# Reading a Helical Binder Against a Phenylalanine and Its Acidic Neighbours

A phenylalanine sits at the heart of this site, on a target helix that also carries several acidic residues. A binder here has to satisfy a flat aromatic ring and negative charge side by side. The target is a DUF6673 domain-containing protein from Erysipelotrichales, and the binder is a 75-residue minibinder with three helices. All structures and outcomes here are computed; no experiment has checked any of them.

Target sequence: MSQYKIPEWEINGVKLPFDFDDLDTMERYKKALAQMNKDAKTVIVEGDRAEIIKSHYDIFSKVYDTIFGEGTSEKIFKGKANLRQCFETYDNFVEFVKQCRNRSDNAYNQRMQKYIGKDKRNKRKHK

Starting binder sequence: SLKAAYKRLKKEARRLKRYLKAKPKDKEKRQKARKELAATLLGIMVIKMSFALNGIEEDDDEDWEDYKELIGQND

Predicted complex (target, then binder):
């Protein structure tokens, strides 16, 4: 059976659906960014190393929990606050989001191939 | 705009990095500059998540490496 499949972010053995075309998902993504922007002003960056690590673990956990649901960060990090893992996971997520956008753009471009020879000068491009 | 905010933060991060690279002697000013640089770089990272969603290309990943180095080299 040919089926549209929602992209899944695969991280540390966890598979998390991320539907780039779903309004609620995009709203949660925007909410997570707004929360992170506010939290960045109070993140602990100097002093006690344990506090620095916990501060970063908490700020990133809120991002994933907001986007994917309560408890998501516990699954990703397996209850362990590790600063290097926090950074590596963020890099992985950003790259995954870029891939979701590229996939959507590529699907649009393939659809437009059917119209080879049509005048595109007077049409707005779709993303 | 998001691109304008990004450019402002990049300029501020460069200023703070140059100040800290000169190894200023005033401990209080140095600590303040490190805190401000960390906040600036993290703000850039938040904008990059929005760039990823909106299909906006960025020039490099230097800022994230700078943030990781800044946090990892904390006194």
């Amino acid at each position: 059976m040919s089926q549209y499949k929602i992209p899944e972010w695969e991280i540390n053995g966890v598979k998390l659906p991320f539907d780039f075309d779903d309004l609620d998902t995009m709203e949660r993504y925007k909410k997570a960014l707004a929360q992170m922007n506010k939290d960045a002003k109070t993140v602990i960056v100097e002093g006690d190393r344990a506090e620095i690590i916990k501060s970063h673990y908490d700020i990133f956990s809120k991002v994933y929990d907001t986007i994917f649901g309560e408890g998501t960060s516990e699954k990703i990090f397996k209850g362990k606050a590790n600063l290097r893992q926090c950074f590596e996971t963020y890099d992985n997520f950003v790259e995954f989001v870029k891939q979701c956008r590229n996939r959507s753009d590529n699907a649009y471009n393939q659809r437009m191939q059917k119209y080879i020879g049509k005048d595109k000068r007077n049409k707005r491009k779709h993303k | 705009s998001l691109k304008a905010a990004y450019k402002r933060l990049k300029k501020e991060a460069r200023r703070l990095k140059r100040y800290l690279k000169a190894k200023p002697k005033d401990k209080e000013k140095r600590q303040k500059a490190r805190k401000e640089l960390a906040a600036t770089l993290l703000g850039i990272m938040v904008i990059k998540m929005s760039f990823a969603l909106n299909g906006i290309e960025e020039d490099d990943d230097e800022d994230w490496e700078d943030y990781k180095e800044l946090i990892g080299q904390n006194d």

The phenylalanine is Phe87 of the target. Acidic Glu88, Asp91 and Glu95 lie on the same helix, as does Tyr90. Nearby, Val43, Val45, His56, Ile59 and Phe60 offer a mostly greasy surface. Each step below is compared with the working design, meaning the best one so far.

## Helix 2 and the loop that follows

Q: The first step changes one residue in the middle of the binder's helix 2, K48R. Up, down, or flat: predicted binding after the mutation?

A: Up, by prediction, so K48R is carried forward. The contacts don't explain it: neither Lys48 nor Arg48 has a steady target contact in these models. The positive charge is kept.

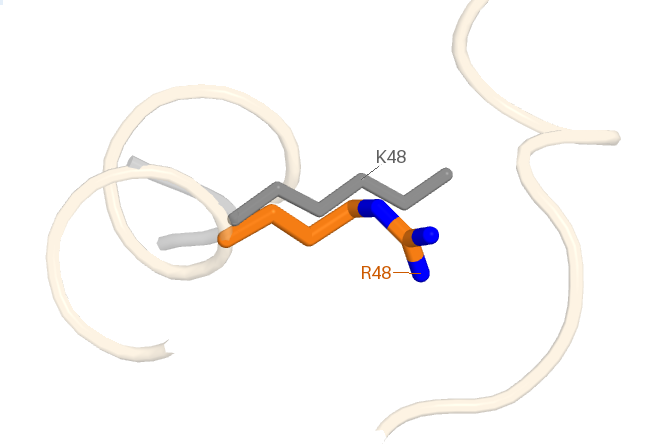
Close-up of K48R, old side chain gray and new one orange; no target residue, which would be blue, is close enough to be drawn. Throughout, dashed lines are the polar contacts of just the one model drawn; only those that persist from model to model count as bonds in the text.

Q: The next step combines G55R and E58I in the loop after helix 2, Y67F on helix 3 and Q73E near the end of the chain. Is the interaction with the target likely to be reinforced?

A: No, it is likely undermined, by prediction, and the working design stays. Arg55 gains a salt bridge with target Asp105, but Ile58 loses Glu58's salt bridge with Lys98. Phe67 loses Tyr67's hydrogen bond to His56 and its contact with Phe87. Glu73 only grazes Arg49. The lost polar contacts may outweigh the new one, though the four mutations can't be separated.

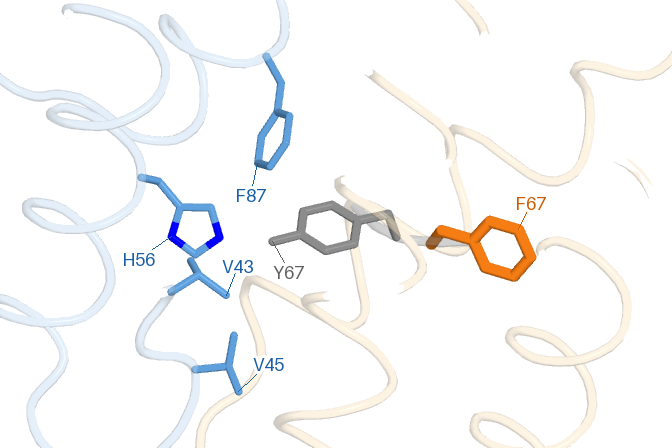
Close-up of Y67F, with target residues Val43, Val45, His56 and Phe87.

## From Phe87 to the Val45 edge

Q: Imagine a version of this binder that differs from the working design only by K68F, on helix 3. How would its predicted affinity compare?

A: Much higher than the reference, by prediction, and K68F is carried forward. Lys68 lies against Phe87 and forms a salt bridge with Asp91. Phe68 gives up that salt bridge and rests on Leu83, Arg84 and Phe87. An aromatic side chain probably suits Phe87 better than a lysine does.

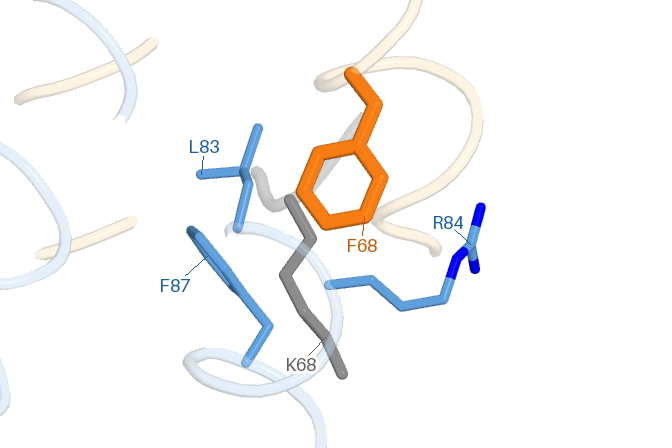
Close-up of K68F, the old binder laid onto the new pose, with target residues Leu83, Arg84 and Phe87.

Q: Now L2E and A5E on helix 1 join K35N and L37M on helix 2. I need a binder predicted to be at least as good as the working design. Does this variant clear that bar?

A: Yes, and it is predicted to surpass it, so all four mutations are carried forward. Positions 2, 5 and 37 have no steady target contact before or after. Lys35 only brushes Val45, whereas the side chain of Asn35 hydrogen-bonds to Val45's backbone and also meets Ile52. The binder shifts as well, bringing its Leu42 against His56 and Ile59. Asn35 may contribute, but nothing here isolates it.

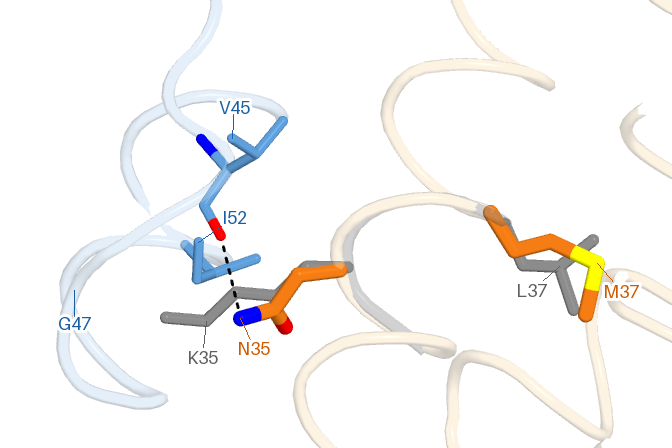
Close-up of K35N and L37M, the old binder laid onto the new pose, with target residues Val45, Gly47 and Ile52.

Q: I71V trims a side chain near the end of helix 3. Would it likely compromise the predicted hold of the binder on the target?

A: Unlikely; the predicted hold stays about the same, and Ile71 is kept. Both residues make a backbone hydrogen bond to Arg49 and touch Phe87; valine loses only the contact with Leu83. The two side chains are similar in size and greasiness, which probably explains the small effect.

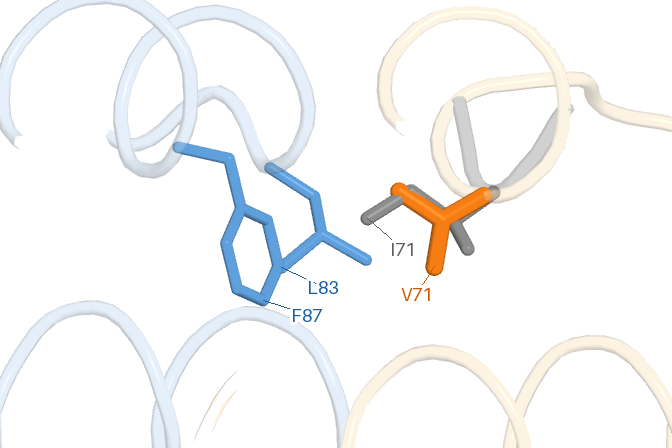
Close-up of I71V, with target residues Leu83 and Phe87.

## The acidic helix and the greasy pocket

Q: This step makes R48A and M49Q on helix 2, E58A in the loop and G72P at the end of helix 3. What is the expected affinity change?

A: A large decrease, by prediction, so none is kept. In the working design, Arg48 now bridges Asp91 and Glu95 and lies on Val94; Ala48 merely grazes Val94. Gln49 gains a hydrogen bond to Tyr29 but leaves Ala32 and Val63. Glu58's salt bridge with Lys98 and Gly72's backbone hydrogen bond to Arg49 both vanish. Losing charged partners probably hurts, but the blame can't be divided.

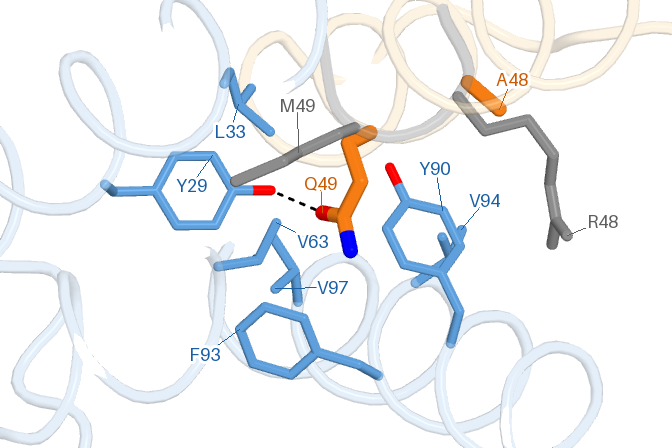
Close-up of M49Q and R48A, with target residues Tyr29, Leu33, Val63, Tyr90, Phe93, Val94 and Val97.

Q: L42E, R48Y and S50R on helix 2 are combined with W64Y on helix 3. Up, down, or flat: predicted binding afterwards?

A: Down, and by a large margin, in the prediction; the working design stays. Before the change, Leu42 fills a pocket of Ala40, Val43, His56, Ile59 and Phe60, Arg48 bridges Asp91 and Glu95, Ser50 meets Leu33, and Trp64 just reaches Asp91. Afterwards the model gives no reliable placement, so new contacts can't be read. A charged glutamate probably fits that greasy pocket poorly, but it is one change among four.

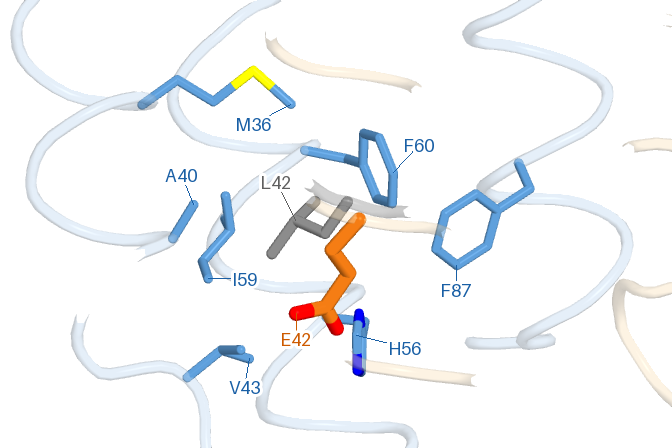
Close-up of L42E, the variant laid onto the earlier design's pose, with target residues Met36, Ala40, Val43, His56, Ile59, Phe60 and Phe87.

Q: A39Q enlarges a small residue on helix 2. Is the interaction with the target likely to be reinforced?

A: No, it is likely undermined, and badly, by prediction; Ala39 stays. Ala39 lightly touches Val43, Val45 and His56. Gln39 reaches Ala40, Lys41 and Val43, and its side chain hydrogen-bonds to Val43's backbone. Meanwhile Ala38 and Leu42 lose His56, and Asn35 loses Ile52. The bulkier side chain may disturb its neighbours' fit by more than its own new contacts repay.

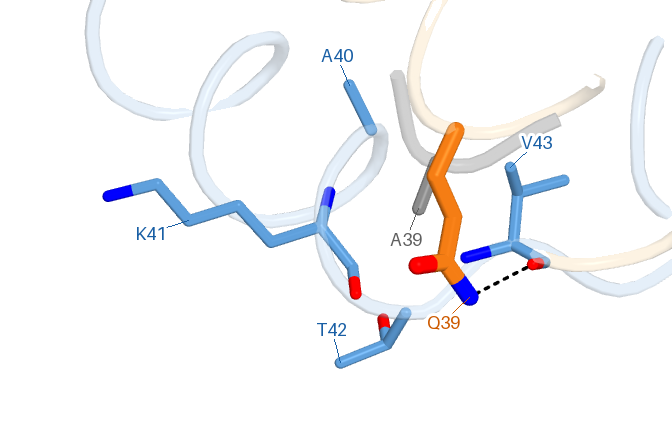
Close-up of A39Q, the old binder laid onto the new pose, with target residues Ala40, Lys41, Thr42 and Val43.

Q: Imagine a version of this binder that differs from the working design only by E69Y, on helix 3. How would its predicted affinity compare?

A: Comparable, roughly unchanged by prediction, and Glu69 is kept. Both side chains lie against Arg84. Tyrosine gives up glutamate's negative charge but brings an aromatic ring, and the two may simply balance.

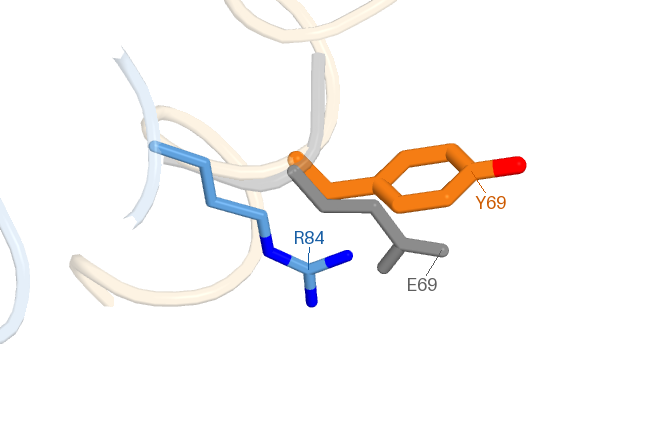
Close-up of E69Y, with target residue Arg84.

Q: L42A shortens a greasy side chain on helix 2. I need a binder predicted to be at least as good as the working design. Does this variant clear that bar?

A: No, it is predicted to fall short, and Leu42 stays. Leucine's contacts with Ala40, Val43, His56, Ile59 and Phe60 shrink to a light touch on Ala40. The binder shifts, and Asn35 loses both Val45 and Ile52, while Arg34 gains a salt bridge with Glu46. Alanine is probably too small to fill the pocket.

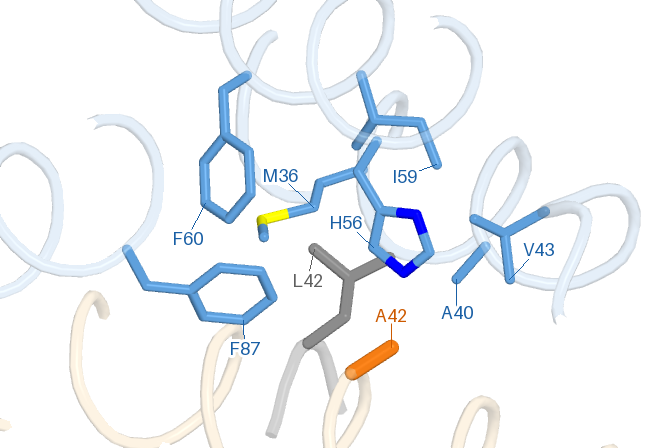
Close-up of L42A, with target residues Met36, Ala40, Val43, His56, Ile59, Phe60 and Phe87.

## Between Tyr29, Phe87 and Tyr90

Q: M45L, V46M and A52V on helix 2 come together with F68N on helix 3. Would they likely compromise the predicted hold?

A: Yes, likely compromising it severely, by prediction; none is kept. Leu45 still meets Phe87 and Tyr90 but loses the backbone hydrogen bond to Tyr90. Met46 adds Ala40, and Val52 adds Lys98 and a backbone hydrogen bond to Arg101. Asn68 keeps Glu88 but loses Phe87 and Asp91. Swapping an aromatic ring for a small polar group is a plausible cause, though not an isolated one.

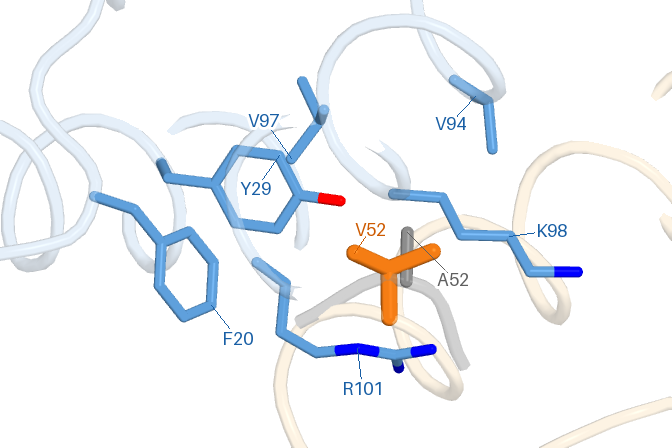
Close-up of A52V, with target residues Phe20, Tyr29, Val94, Val97, Lys98 and Arg101.

Q: R48K, M49F and L53F on helix 2 are joined by F68L on helix 3. What is the expected affinity change?

A: A large decrease, by prediction, and the working design stands. Lys48 keeps the salt bridge with Asp91 but loses Glu95 and Val94. Phe49 trades Ala32 for Phe93, Phe53 adds Met26, and Leu68 keeps only Phe87, without Glu88 or Asp91. The thinner contacts at 48 and 68 may matter, but the mutations are not separated.

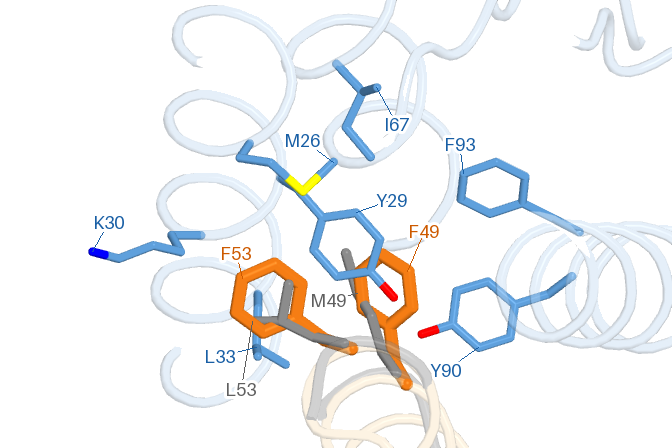
Close-up of M49F and L53F, with target residues Met26, Tyr29, Lys30, Leu33, Ile67, Tyr90 and Phe93.

## The ends of helix 2 and the rim of helix 3

Q: N54Y sits near the end of helix 2. Up, down, or flat: predicted binding after it?

A: Flat, by prediction, and Asn54 is kept. Asparagine and tyrosine alike only skim Arg101, so a change of side chain probably has little to act on.

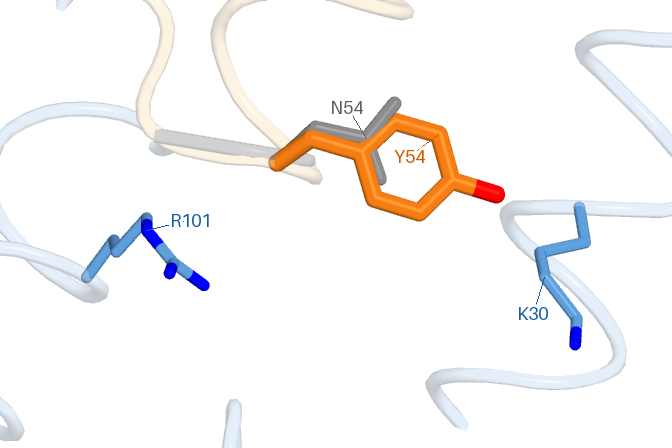
Close-up of N54Y, with target residues Lys30 and Arg101.

Q: A39I puts a larger greasy residue on helix 2. Is the interaction with the target likely to be reinforced?

A: No, it is likely undermined, by prediction, and Ala39 stays. Ile39 gains a firmer contact with Val45, but Asn35 loses its packing there and Ala38 loses His56. The added bulk probably crowds this stretch of the interface.

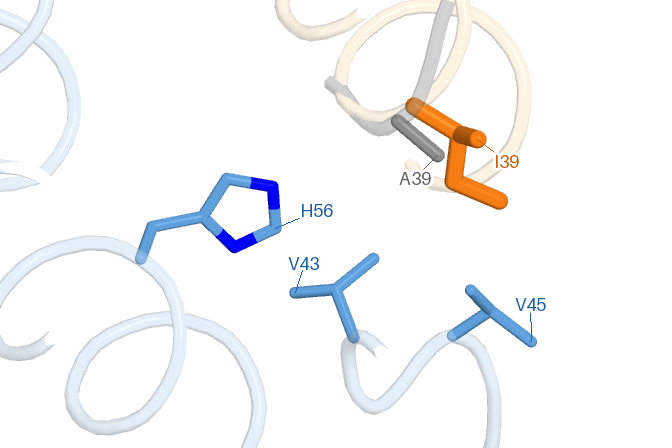
Close-up of A39I, with target residues Val43, Val45 and His56.

Q: Imagine a version of this binder that differs from the working design only by E65Y, on helix 3. How would its predicted affinity compare?

A: About the same, by prediction, and Glu65 is kept. Glu65 sits against Glu88 with Asp91 close by, all of them negative. Tyr65 touches both without the like charge, yet this relief brings no predicted gain, and the contacts don't say why.

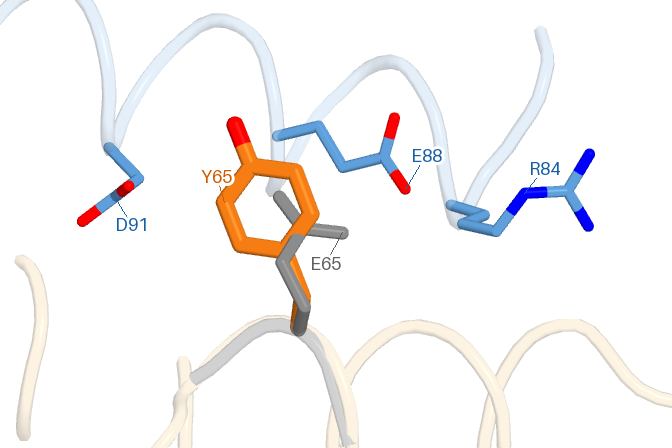
Close-up of E65Y, with target residues Arg84, Glu88 and Asp91.

Q: L53F is tried alone, near the end of helix 2. I need a binder predicted to be at least as good as the working design. Does this variant clear that bar?

A: Yes, it is predicted to match it, without surpassing it, so Leu53 remains. Both residues touch Tyr29 and Lys30 and make a backbone hydrogen bond to Arg101; phenylalanine adds Met26. Both are large and greasy, which probably makes them interchangeable here.

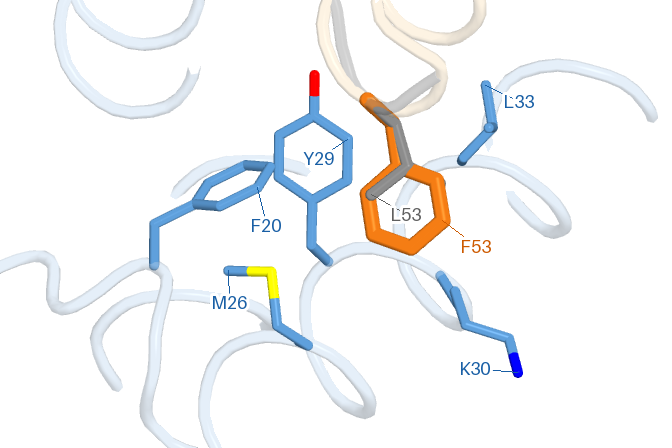
Close-up of L53F, with target residues Phe20, Met26, Tyr29, Lys30 and Leu33.

Q: A38L, R48I and M49L on helix 2 are combined with E65D on helix 3. Would they likely compromise the predicted hold?

A: Yes, likely compromising it severely, by prediction; none is kept. Leu38 adds Leu83 to His56. Ile48 touches Tyr90 and Val94 but loses the salt bridges with Asp91 and Glu95. Leu49 loses Ala32 and Val63 and gains Phe93, while Asp65 no longer rests on Glu88. An uncharged residue facing two acids is a likely weakness, though it is not tested alone.

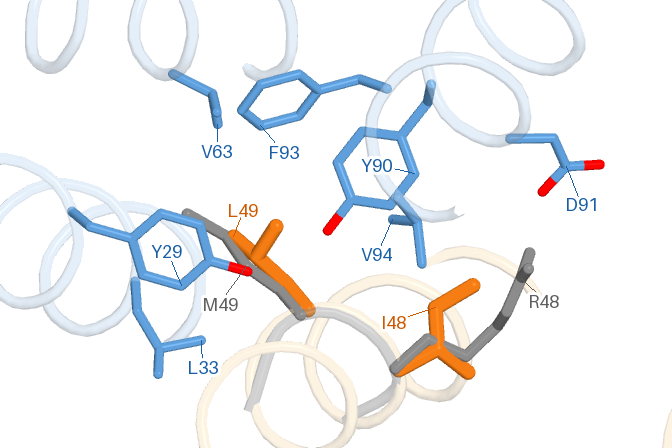
Close-up of M49L and R48I, with target residues Tyr29, Leu33, Val63, Tyr90, Asp91, Phe93 and Val94.

Q: A39H and L53V on helix 2 come with E69D on helix 3 and Q73N just after it. What is the expected affinity change?

A: A large decrease, by prediction, and the working design is unchanged. His39 hydrogen-bonds to Ala40's backbone and meets Lys41 and Val45, while Ala38 loses His56. Val53 leaves Lys30 but reaches Phe20 and Val97. Asp69 loses Arg84, and Asn73 loses the backbone hydrogen bond to Arg49. Bulk at position 39 may again be part of the trouble, but four mutations moved together.

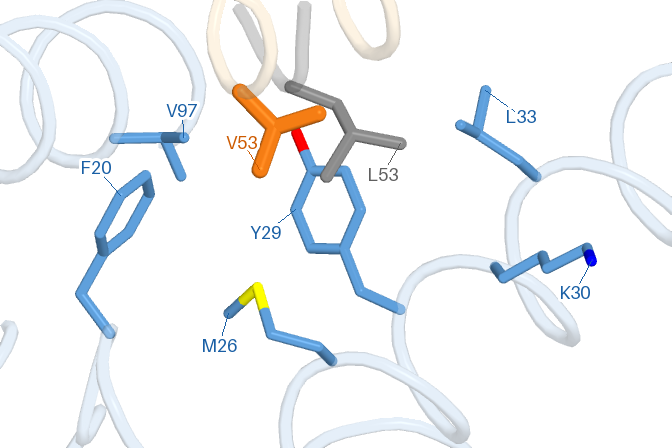
Close-up of L53V, with target residues Phe20, Met26, Tyr29, Lys30, Leu33 and Val97.

## The whole interface

The overall best design carries K48R, K68F, L2E, A5E, K35N and L37M, and is predicted to bind far better than the start.

Final binder sequence: SEKAEYKRLKKEARRLKRYLKAKPKDKEKRQKARNEMAATLLGIMVIRMSFALNGIEEDDDEDWEDYFELIGQND

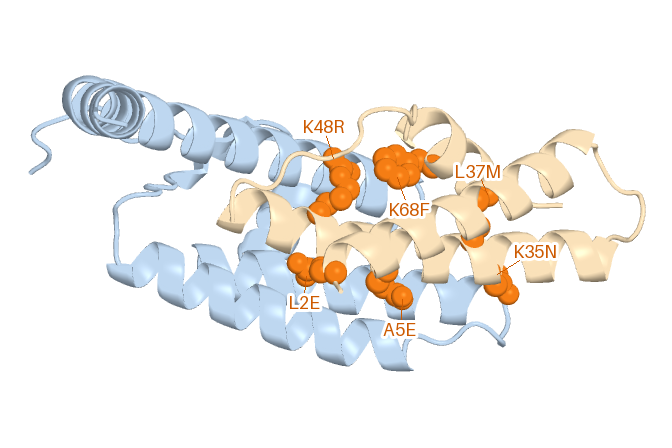
The whole final complex, target pale blue and binder pale orange, with the side chains that differ from the start as orange spheres.

## What this target wants from a binder

The predictions favor an aromatic residue at binder position 68, against Phe87. Phenylalanine beats lysine there on its own; asparagine and leucine appear only in combinations that fare far worse. They also favor a large greasy residue at 42, in the pocket of Val43, His56, Ile59 and Phe60. Alanine alone is worse there, and glutamate belongs to a failed combination.

Position 48 favors arginine, which in the final model bridges Asp91 and Glu95. It beats lysine alone at the outset, while alanine, tyrosine, isoleucine and lysine all later sit in combinations with large predicted losses. Position 39 should stay small: glutamine and isoleucine each hurt alone. Met49 is best left in place, more tentatively, since its replacements were never tested singly. Asn35, with its side-chain hydrogen bond to Val45's backbone, is promising but likewise unisolated.

Other positions look forgiving. Valine at 71, tyrosine at 54, 65 or 69, and phenylalanine at 53 each leave the prediction about level. What to avoid, then, is bulk at 39, a shortened side chain at 42 and, with less certainty, the loss of positive charge at 48 or of the aromatic ring at 68.